# Nanobody changes at a helical site on FlgN

A glutamate sits among leucine, isoleucine and valine side chains on a helix of the target, the flagellar biosynthesis protein FlgN from Clostridium. This charge in an otherwise greasy patch marks the site where a nanobody (VHH) is modelled. All structures here are computed, and every statement about binding is a prediction drawn from the modelled interface, not a measurement.

Target sequence: MVEELKKILIEEERELKGLLDLLDKQYELTIKKEIYALESIVEDIISKNKDVAETEVKRRKLLGNNSISDVVINSQDKELDEIYRRIQKLLNEIKLQKDTNEILIKQQLSFTNKILSLINPKRNVTTYNSYGNIKR

Starting nanobody: QVQLVESGGGLVRPGGSLRLSCAASGSDFILYAMGWYRQAPGKQRELVARIGLFGITAYADSVKGRFTISRDNAKNAVYLQMNSLKPEDTAVYYCNARGLYSASDNYWGQGTQVTVSS

Modelled complex:
Amino acid sequence: MVEELKKILIEEERELKGLLDLLDKQYELTIKKEIYALESIVEDIISKNKDVAETEVKRRKLLGNNSISDVVINSQDKELDEIYRRIQKLLNEIKLQKDTNEILIKQQLSFTNKILSLINPKRNVTTYNSYGNIKR
Amino acid sequence: QVQLVESGGGLVRPGGSLRLSCAASGSDFILYAMGWYRQAPGKQRELVARIGLFGITAYADSVKGRFTISRDNAKNAVYLQMNSLKPEDTAVYYCNARGLYSASDNYWGQGTQVTVSS
């Protein structure tokens, strides 16, 4: 159990780092007012979150009814504890960056929508794929 | 959580017009991409129109030039103006809201029937 849990948590850590990188990019696109890229990065973020969620399902299947914090504590395994602590830090950083990004996106919305109306008031070029996502 | 309620469907003759409305309630509506989908009997649900957070729109080829999607963030509402309606536009029309971060942050209304018939 402990060695398989380490493997799952290392995979989750890598995916969470990827998610944080995408959120950092979202922040940069917001500051730079790169509107088409802001709408297109959403698919990348959703896809990465899906990877995280699938890894969390693997973890819950491994642990069953056991609490992850209890398993980490009771194992007395230093490597497992370090991986778990790194994941907790990443989750906090992701939450902070996501909350920051949402505030900034809200601030940009009225200005950005006005600019898009002026540039392309009647243009309905197909800019989305069949699922409604923007092509780059 | 986002809750969506569609309205404005009905029976209309070919060449007529309808305006669909979608009232959204719940969390930060302005952070959702919005869309209209439709499903005719025996067919898969298909995209009709989408509007992003920043107002970028896209339309299915079959409705371009006839349908217009819009959003009013102050009223938490999305609209679909449907002009020059054809019998093939007959379907249940669904409002969709899609968040920025998770596939599970994807919500649907109950649908409104649009019937285009003589």
């Amino acid at each position: 159990m402990v060695e398989e849990l380490k493997k799952i948590l290392i995979e989750e850590e890598r995916e969470l780092k990827g998610l944080l990188d995408l959120l950092d990019k979202q922040y940069e696109l917001t500051i730079k007012k790169e509107i088409y890229a802001l709408e297109s990065i959403v698919e990348d973020i959703i896809s990465k979150n899906k990877d995280v969620a699938e890894t969390e399902v693997k973890r819950r299947k491994l642990l069953g009814n056991n609490s992850i914090s209890d398993v980490v504590i009771n194992s007395q395994d230093k490597e497992l504890d370090e991986i778990y602590r790194r994941i907790q830090k990443l989750l906090n950083e992701i939450k902070l960056q996501k909350d920051t990004n949402e505030i900034l996106i809200k601030q940009q919305l009225s200005f950005t929508n006005k600019i898009l109306s002026l540039i392309n008031p009647k243009r309905n070029v197909t800019t989305y794929n069949s699922y409604g996502n923007i092509k780059r | 959580q986002v809750q969506l309620v569609e309205s404005g469907g009905g029976l209309v003759r070919p060449g007529g017009s309808l305006r669909l409305s979608c009232a959204a309630s719940g969390s930060d509506f302005i952070l959702y991409a919005m869309g209209w989908y439709r499903q005719a009997p025996g067919k898969q649900r298909e995209l009709v129109a989408r509007i992003g957070l920043f107002g970028i729109t896209a339309y299915a080829d079959s409705v371009k030039g006839r349908f217009t999607i819009s959003r009013d963030n102050a009223k938490n509402a999305v609209y679909l103006q449907m002009n020059s309606l054809k019998p093939e536009d007959t379907a249940v029309y669904y409002c969709n809201a899609r968040g920025l971060y998770s596939a599970s942050d994807n919500y649907w209304g109950q649908g409104t029937q649009v019937t285009v018939s003589s």

Numbering runs sequentially along each chain and follows no antibody scheme. The nanobody's CDR2 loop meets that glutamate, target Glu39, while CDR1 lies by target Lys106 and CDR3 reaches target Gln26 and Asn49. Each mutant is made from and compared with the working design, the best nanobody so far.

## 1. L100A

Leu100 in CDR3 rests against target Val42. With alanine in its place, computed binding goes down. Ala100 makes a backbone hydrogen bond to target Asn49, but the pose shifts and binder Tyr101 loses its packing against target Gln26. Leucine's bulk may help seat the loop, and it stays.

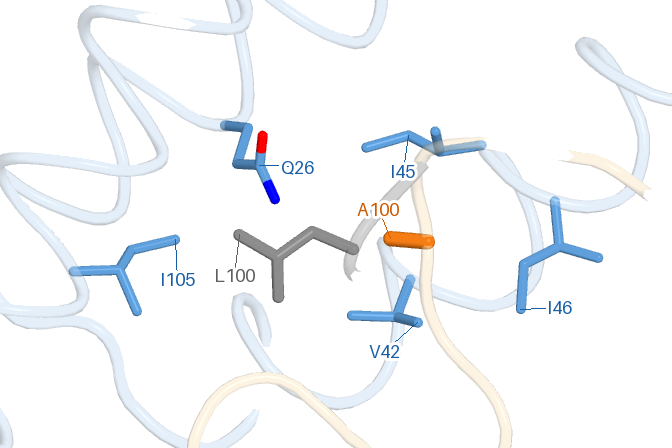
L100A, with the old side chain in gray, the new one in orange, and target Gln26, Val42, Ile45, Ile46 and Ile105 in blue. The close-ups each come from a single predicted structure, whose polar contacts are dashed; the text follows the consensus of the predictions, so the two can differ.

## 2. R50F

Phenylalanine replaces CDR2 Arg50, which has no consistent contact with the target. The change is predicted to weaken binding and is dropped. Phe50 only grazes target Glu39, and the nanobody moves. A positive charge probably suits this acidic neighbour better than a neutral ring does.

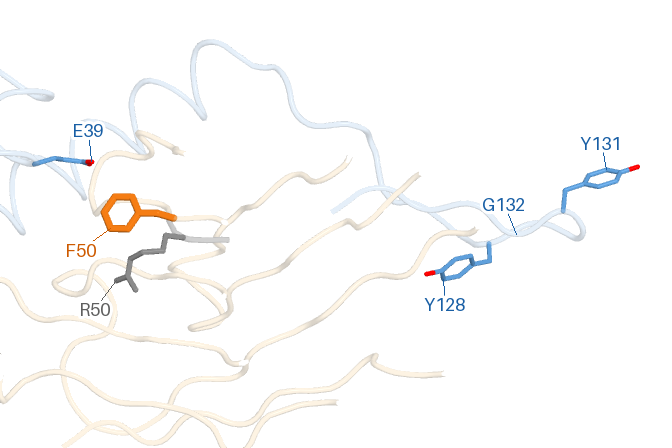
R50F beside target Glu39, Tyr128, Tyr131 and Gly132.

## 3. R98Y

Arg98 in CDR3 brushes target Glu43 and Ile46. Predicted binding is reduced with tyrosine here, so arginine remains. Tyr98 does settle against target Ile46, and the contacts alone do not explain the decline.

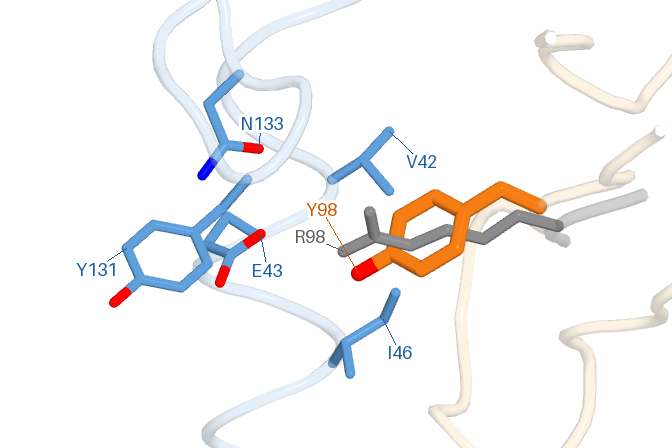
R98Y near target Val42, Glu43 and Ile46.

## 4. L53Y

Leu53 in CDR2 hydrogen-bonds to target Glu39 through its backbone. When it becomes tyrosine, computed binding goes up, and this mutant becomes the working design.

Tyr53 keeps that bond, adds a hydrogen bond to the backbone of target Leu38, and lies against target Glu39, Val42 and Ile105. In the adjusted pose, binder Phe54 reaches target Ile105 and the backbone of binder Gly55 bonds to target Glu39. The ring seems to cover surface that leucine misses while settling the loop around the glutamate.

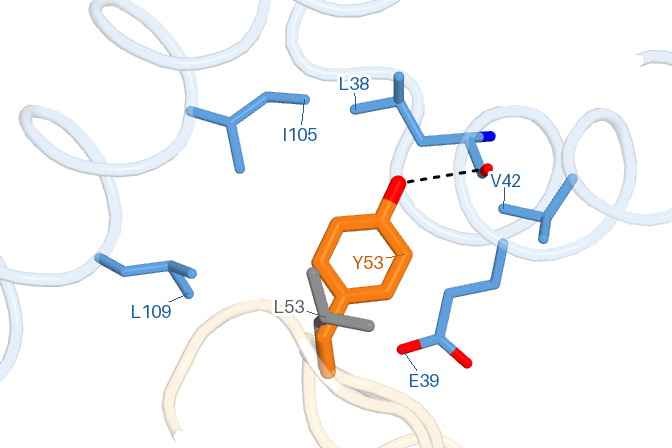
L53Y, with the old binder laid onto the new pose, among target Leu38, Glu39, Val42, Ile105 and Leu109.

## 5. Y53N

Asparagine replaces binder Tyr53, which bonds to target Leu38 and Glu39 and covers target Val42 and Ile105. Computed binding falls, and tyrosine is retained. The pose shifts, leaving Asn53 with only the backbone bond to target Glu39. A short polar side chain is probably a poor match for this hydrophobic surface.

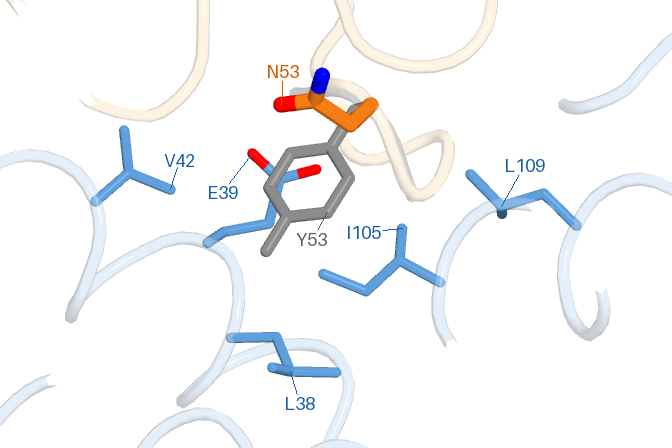
Y53N with target Leu38, Glu39, Val42, Ile105 and Leu109.

## 6. L100I

In the working design, binder Leu100 makes only glancing contact with target Gln26, Val42, Ile45, Ile46 and Ile105. Isoleucine leaves predicted binding essentially unchanged and is not adopted. Ile100 leans on target Val42, and a shift in pose brings binder Phe54 against target Gln108. The two isomers appear to fill the space about equally well.

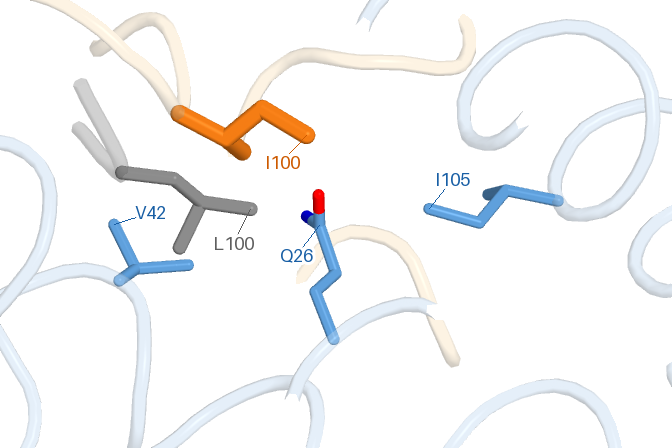
L100I beside target Gln26, Val42 and Ile105.

## 7. G52S

Gly52 in CDR2, just within reach of target Glu39, becomes serine. This is predicted to weaken binding, so glycine stays.

Ser52 forms its own hydrogen bond to target Glu39, but the pose moves. Binder Tyr53 and Phe54 lose their backbone bonds to that glutamate, and Phe54 no longer packs against it. Glycine probably provides the room or backbone shape that lets the loop cradle the carboxylate, and the new bond does not make up for the disruption.

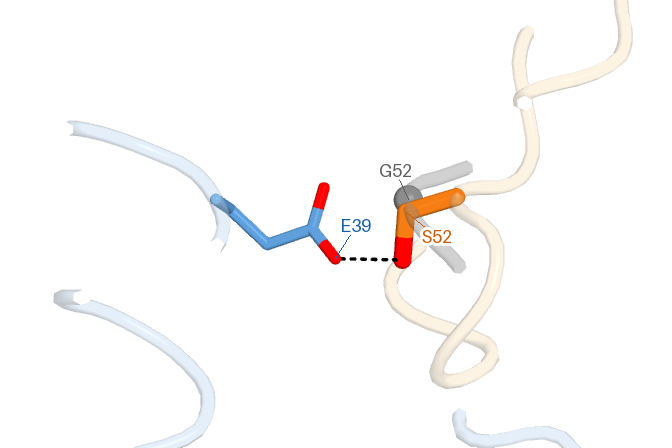
G52S next to target Glu39.

## 8. Y101T

Tyr101 in CDR3 nestles among target Leu23, Gln26, Ile45, Lys98 and Glu102. It also hydrogen-bonds to target Gln26 and, through its backbone, to target Asn49. With threonine, computed binding goes down sharply, and the mutant is discarded.

The mutant cannot be placed reliably on the target, so its contacts are unknown. Threonine has a hydroxyl but is presumably too short to fill the pocket.

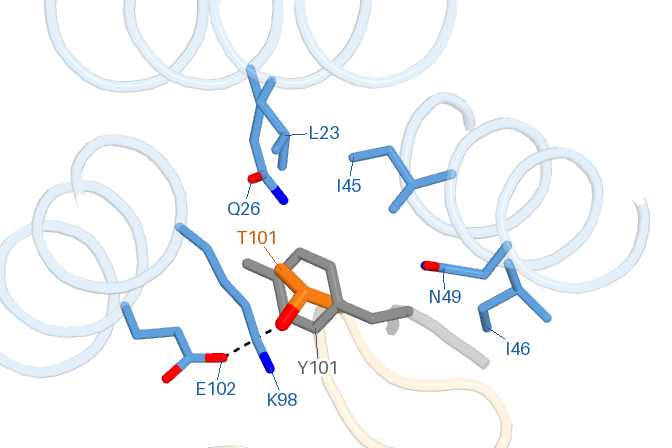
Y101T among target Leu23, Gln26, Ile45, Asn49, Lys98 and Glu102.

## 9. Y101V

Valine replaces the same binder tyrosine, which spans the pocket between target Leu23 and Glu102. Predicted binding is greatly reduced, and Tyr101 stays. Again no trustworthy pose emerges. A small branched side chain seems inadequate here whether it is polar or nonpolar.

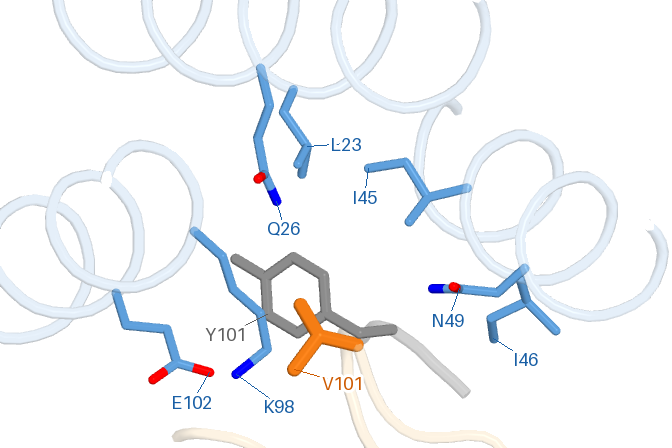
Y101V laid onto the earlier design's pose, with target Leu23, Gln26, Ile45, Asn49, Lys98 and Glu102.

## 10. Y53I

Binder Tyr53, in contact with target Leu38, Glu39, Val42 and Ile105, becomes isoleucine. Computed binding holds about level, and the working design keeps tyrosine.

Ile53 retains the backbone bond to target Glu39 and meets target Leu109 in a shifted pose, while binder Gly55 loses its bond to the glutamate. Tyrosine's bond to target Leu38 thus looks dispensable when other packing is available. Since leucine fares less well than tyrosine, shape probably matters alongside hydrophobicity.

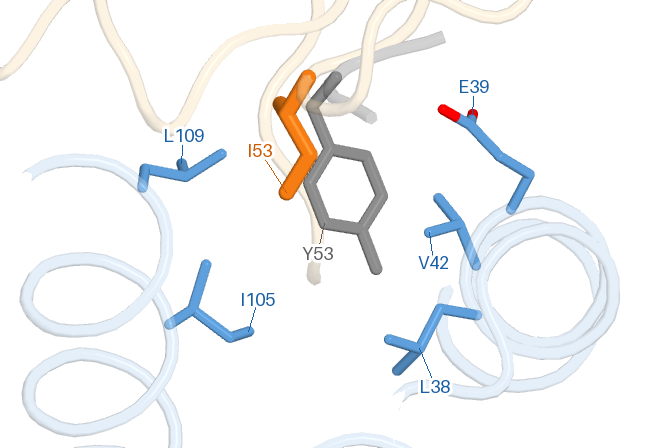
Y53I with target Leu38, Glu39, Val42, Ile105 and Leu109.

## 11. R98H

Histidine replaces binder Arg98, which now forms a salt bridge with target Glu43. Predicted binding is about the same, and arginine is kept. His98 rests on target Ile46, and the altered pose puts binder Phe54 against target Gln108. This packing may offset the lost salt bridge, although it does not explain why tyrosine, which also reaches target Ile46, fares worse in the starting design.

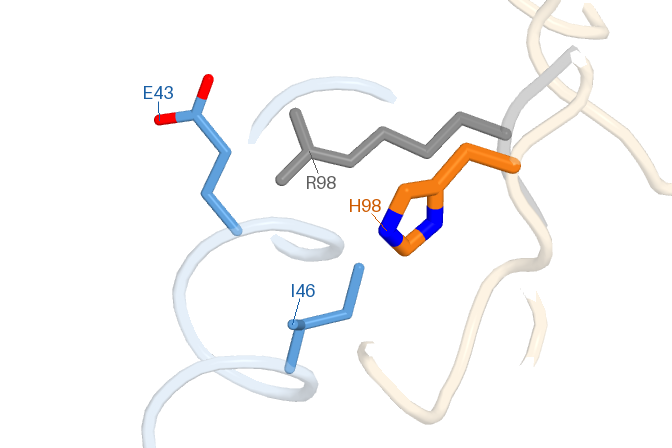
R98H near target Glu43 and Ile46.

## 12. A103P

Ala103 in CDR3 only skims target Ile46. Proline here is predicted to strengthen binding, and the working design becomes L53Y+A103P.

The pose adjusts, and Pro103 sits against target Ile46, Asn49 and Lys50. Its ring offers more nonpolar surface to the helix, and its restricted backbone may also hold the loop in a suitable shape.

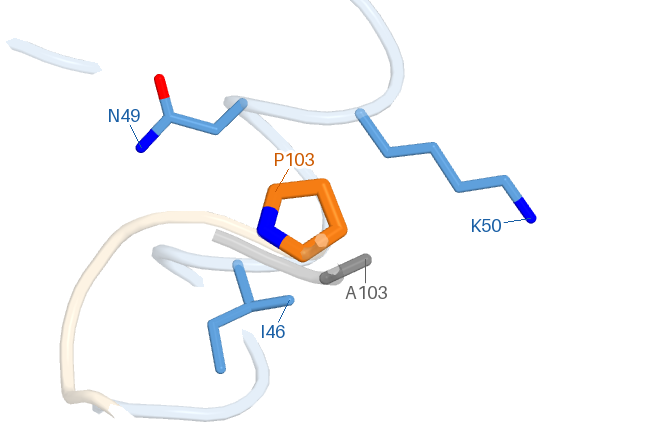
A103P beside target Ile46, Asn49 and Lys50.

## 13. I56Y

Ile56 in CDR2 lies against target Ile35, Tyr36 and Glu39. Changing it to tyrosine sends computed binding steeply down, so isoleucine remains.

Tyr56 touches the same residues, but the nanobody is displaced. Binder Tyr53 loses its bond to target Leu38, and both it and binder Phe54 come away from target Ile105. The larger ring probably fits only by levering the rest of the loop out of position.

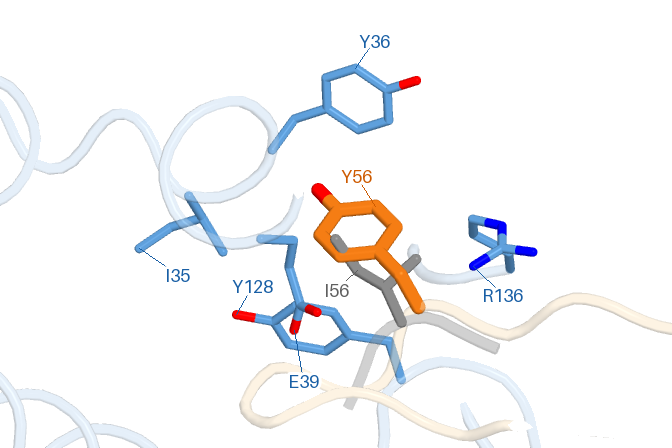
I56Y near target Ile35, Tyr36 and Glu39.

## 14. L100I

With Pro103 now in the loop, binder Leu100 lightly contacts target Val42, Ile45, Ile46 and Ile105. The change to isoleucine makes no appreciable difference to predicted binding, and leucine stays. Ile100 again meets target Val42, this time without moving the nanobody, which supports the idea that either aliphatic shape serves.

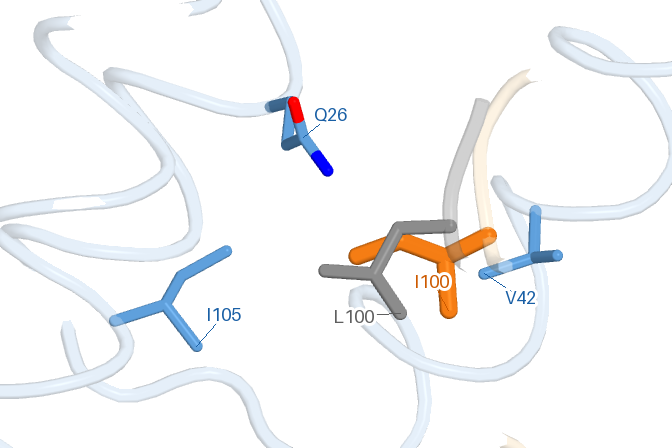
L100I with target Gln26, Val42 and Ile105.

## 15. Y53W

Tryptophan replaces binder Tyr53, which still bonds to target Leu38 and Glu39 and covers target Val42 and Ile105. Predicted binding is improved, making L53W+A103P the working design.

Trp53 keeps the backbone bond to target Glu39, gives up target Leu38 and Ile105, and lies along target Val42, Glu43 and Ile46. In the new pose, binder Arg50 forms salt bridges with target Glu39 and Glu43, and binder Leu100 closes onto target Val42. The gain may come from the broad indole ring, from these accompanying contacts, or from both.

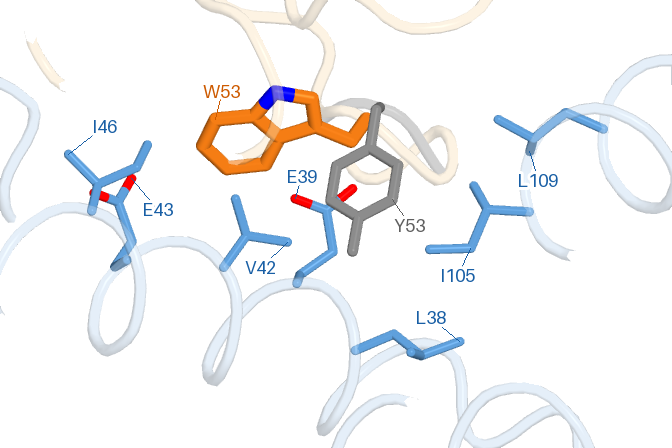
Y53W among target Leu38, Glu39, Val42, Glu43, Ile46 and Ile105.

## 16. Y101L

Binder Tyr101 still occupies the pocket of target Leu23, Gln26, Ile45, Lys98 and Glu102. Leucine in its place is predicted to weaken binding severely and is not carried forward. The modelled placement is too uncertain to assign contacts. Even a sizeable hydrophobic side chain seems unable to stand in for tyrosine's flat ring and distant hydroxyl.

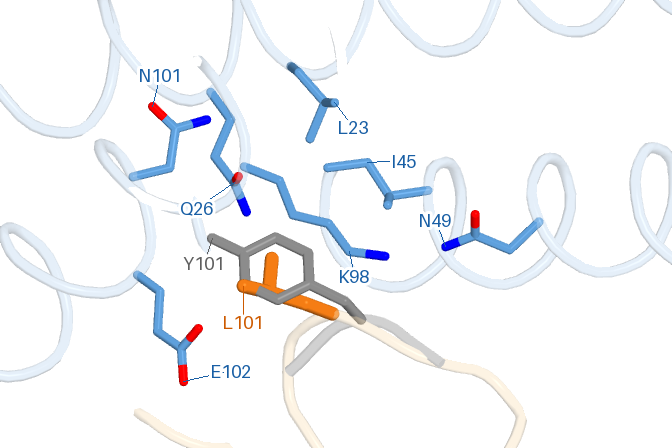
Y101L with target Leu23, Gln26, Ile45, Asn49, Lys98 and Glu102.

## 17. L100P

Binder Leu100, now seated against target Val42 and Ile105, becomes proline. Computed binding drops a long way, and leucine is retained.

Pro100 keeps only the contact with target Val42. As the pose shifts, binder Trp53 trades target Glu43 for Ile105 and binder Arg98 meets target Ile46, but binder Arg50 loses its salt bridges. Proline's rigidity probably distorts CDR3 at this position, with effects that spread to CDR2.

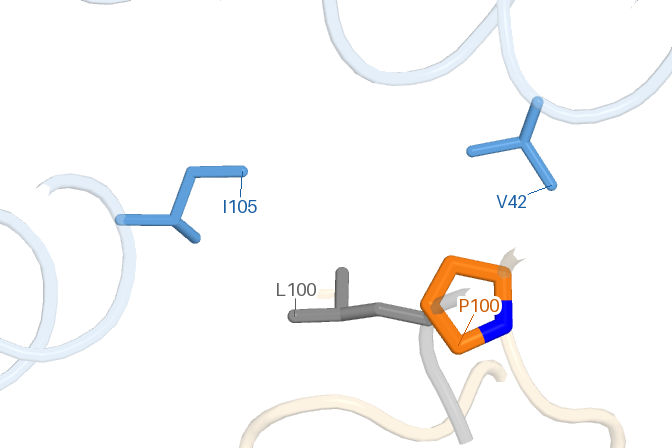
L100P beside target Val42 and Ile105.

## 18. Y101D

Aspartate replaces binder Tyr101, whose side chain lies against target Leu23 and Ile45 and bonds to target Gln26. Predicted binding is much reduced, so tyrosine stays.

Asp101 keeps the backbone bond to target Asn49 and forms a salt bridge with target Lys98. However, the pocket packing and the bond to target Gln26 disappear, and binder Leu31 parts from target Ile105. A charge pair apparently cannot compensate for vacating the pocket.

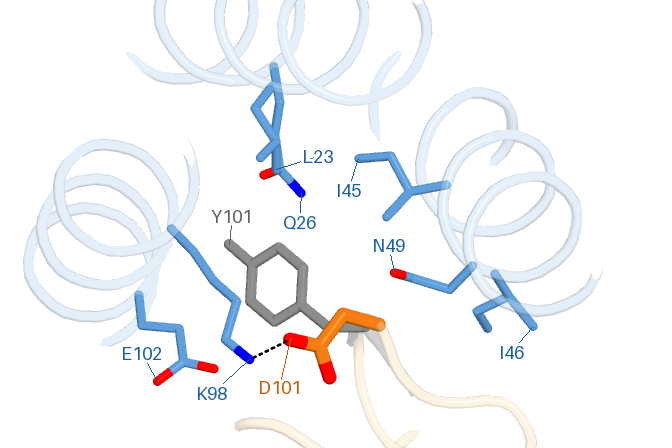
Y101D among target Leu23, Gln26, Ile45, Asn49, Lys98 and Glu102.

## The final design

The best design overall is L53W+A103P. Its predicted binding is far better than that of the starting nanobody, and its interface is modelled with confidence.

Final nanobody: QVQLVESGGGLVRPGGSLRLSCAASGSDFILYAMGWYRQAPGKQRELVARIGWFGITAYADSVKGRFTISRDNAKNAVYLQMNSLKPEDTAVYYCNARGLYSPSDNYWGQGTQVTVSS

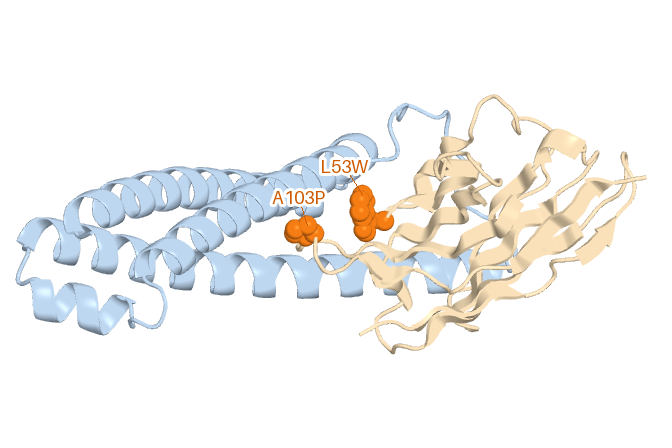
The whole final complex, with the target in pale blue, the binder in pale orange and the side chains changed by L53W+A103P as orange spheres.

## What this target wants from a binder

The predictions favor tyrosine at binder position 101, filling the pocket around target Leu23 and Ile45 and bonding to target Gln26. Every replacement tried is far worse, though none separates the ring's contribution from the hydroxyl's. Nearby in CDR3, they favor leucine or isoleucine at 100, facing target Val42, and proline at 103, against target Ile46, Asn49 and Lys50.

Around target Glu39, they favor a CDR2 loop that offers backbone hydrogen bonds from positions 53 to 56, with glycine at 52 and isoleucine over tyrosine at 56. Binder position 53 does best with broad hydrophobic surface, tryptophan leading those tried. Binder Arg50 and Arg98 complement the target's glutamates, although histidine serves about as well at 98.

Other contacts go untested. Binder Phe54 covers the hydrophobic patch around target Leu38 and Leu109, CDR1 residues Asp28, Ile30 and Leu31 meet the helix bearing target Lys106, and framework Asn73 bonds to target Asn113.

In the binder, the predictions argue against smaller side chains at 101, alanine or proline at 100, asparagine at 53, serine at 52, phenylalanine at 50, and tyrosine at 56 or 98. A new hydrogen bond or salt bridge is a poor trade in these models if it empties the tyrosine pocket or loosens the loop around target Glu39.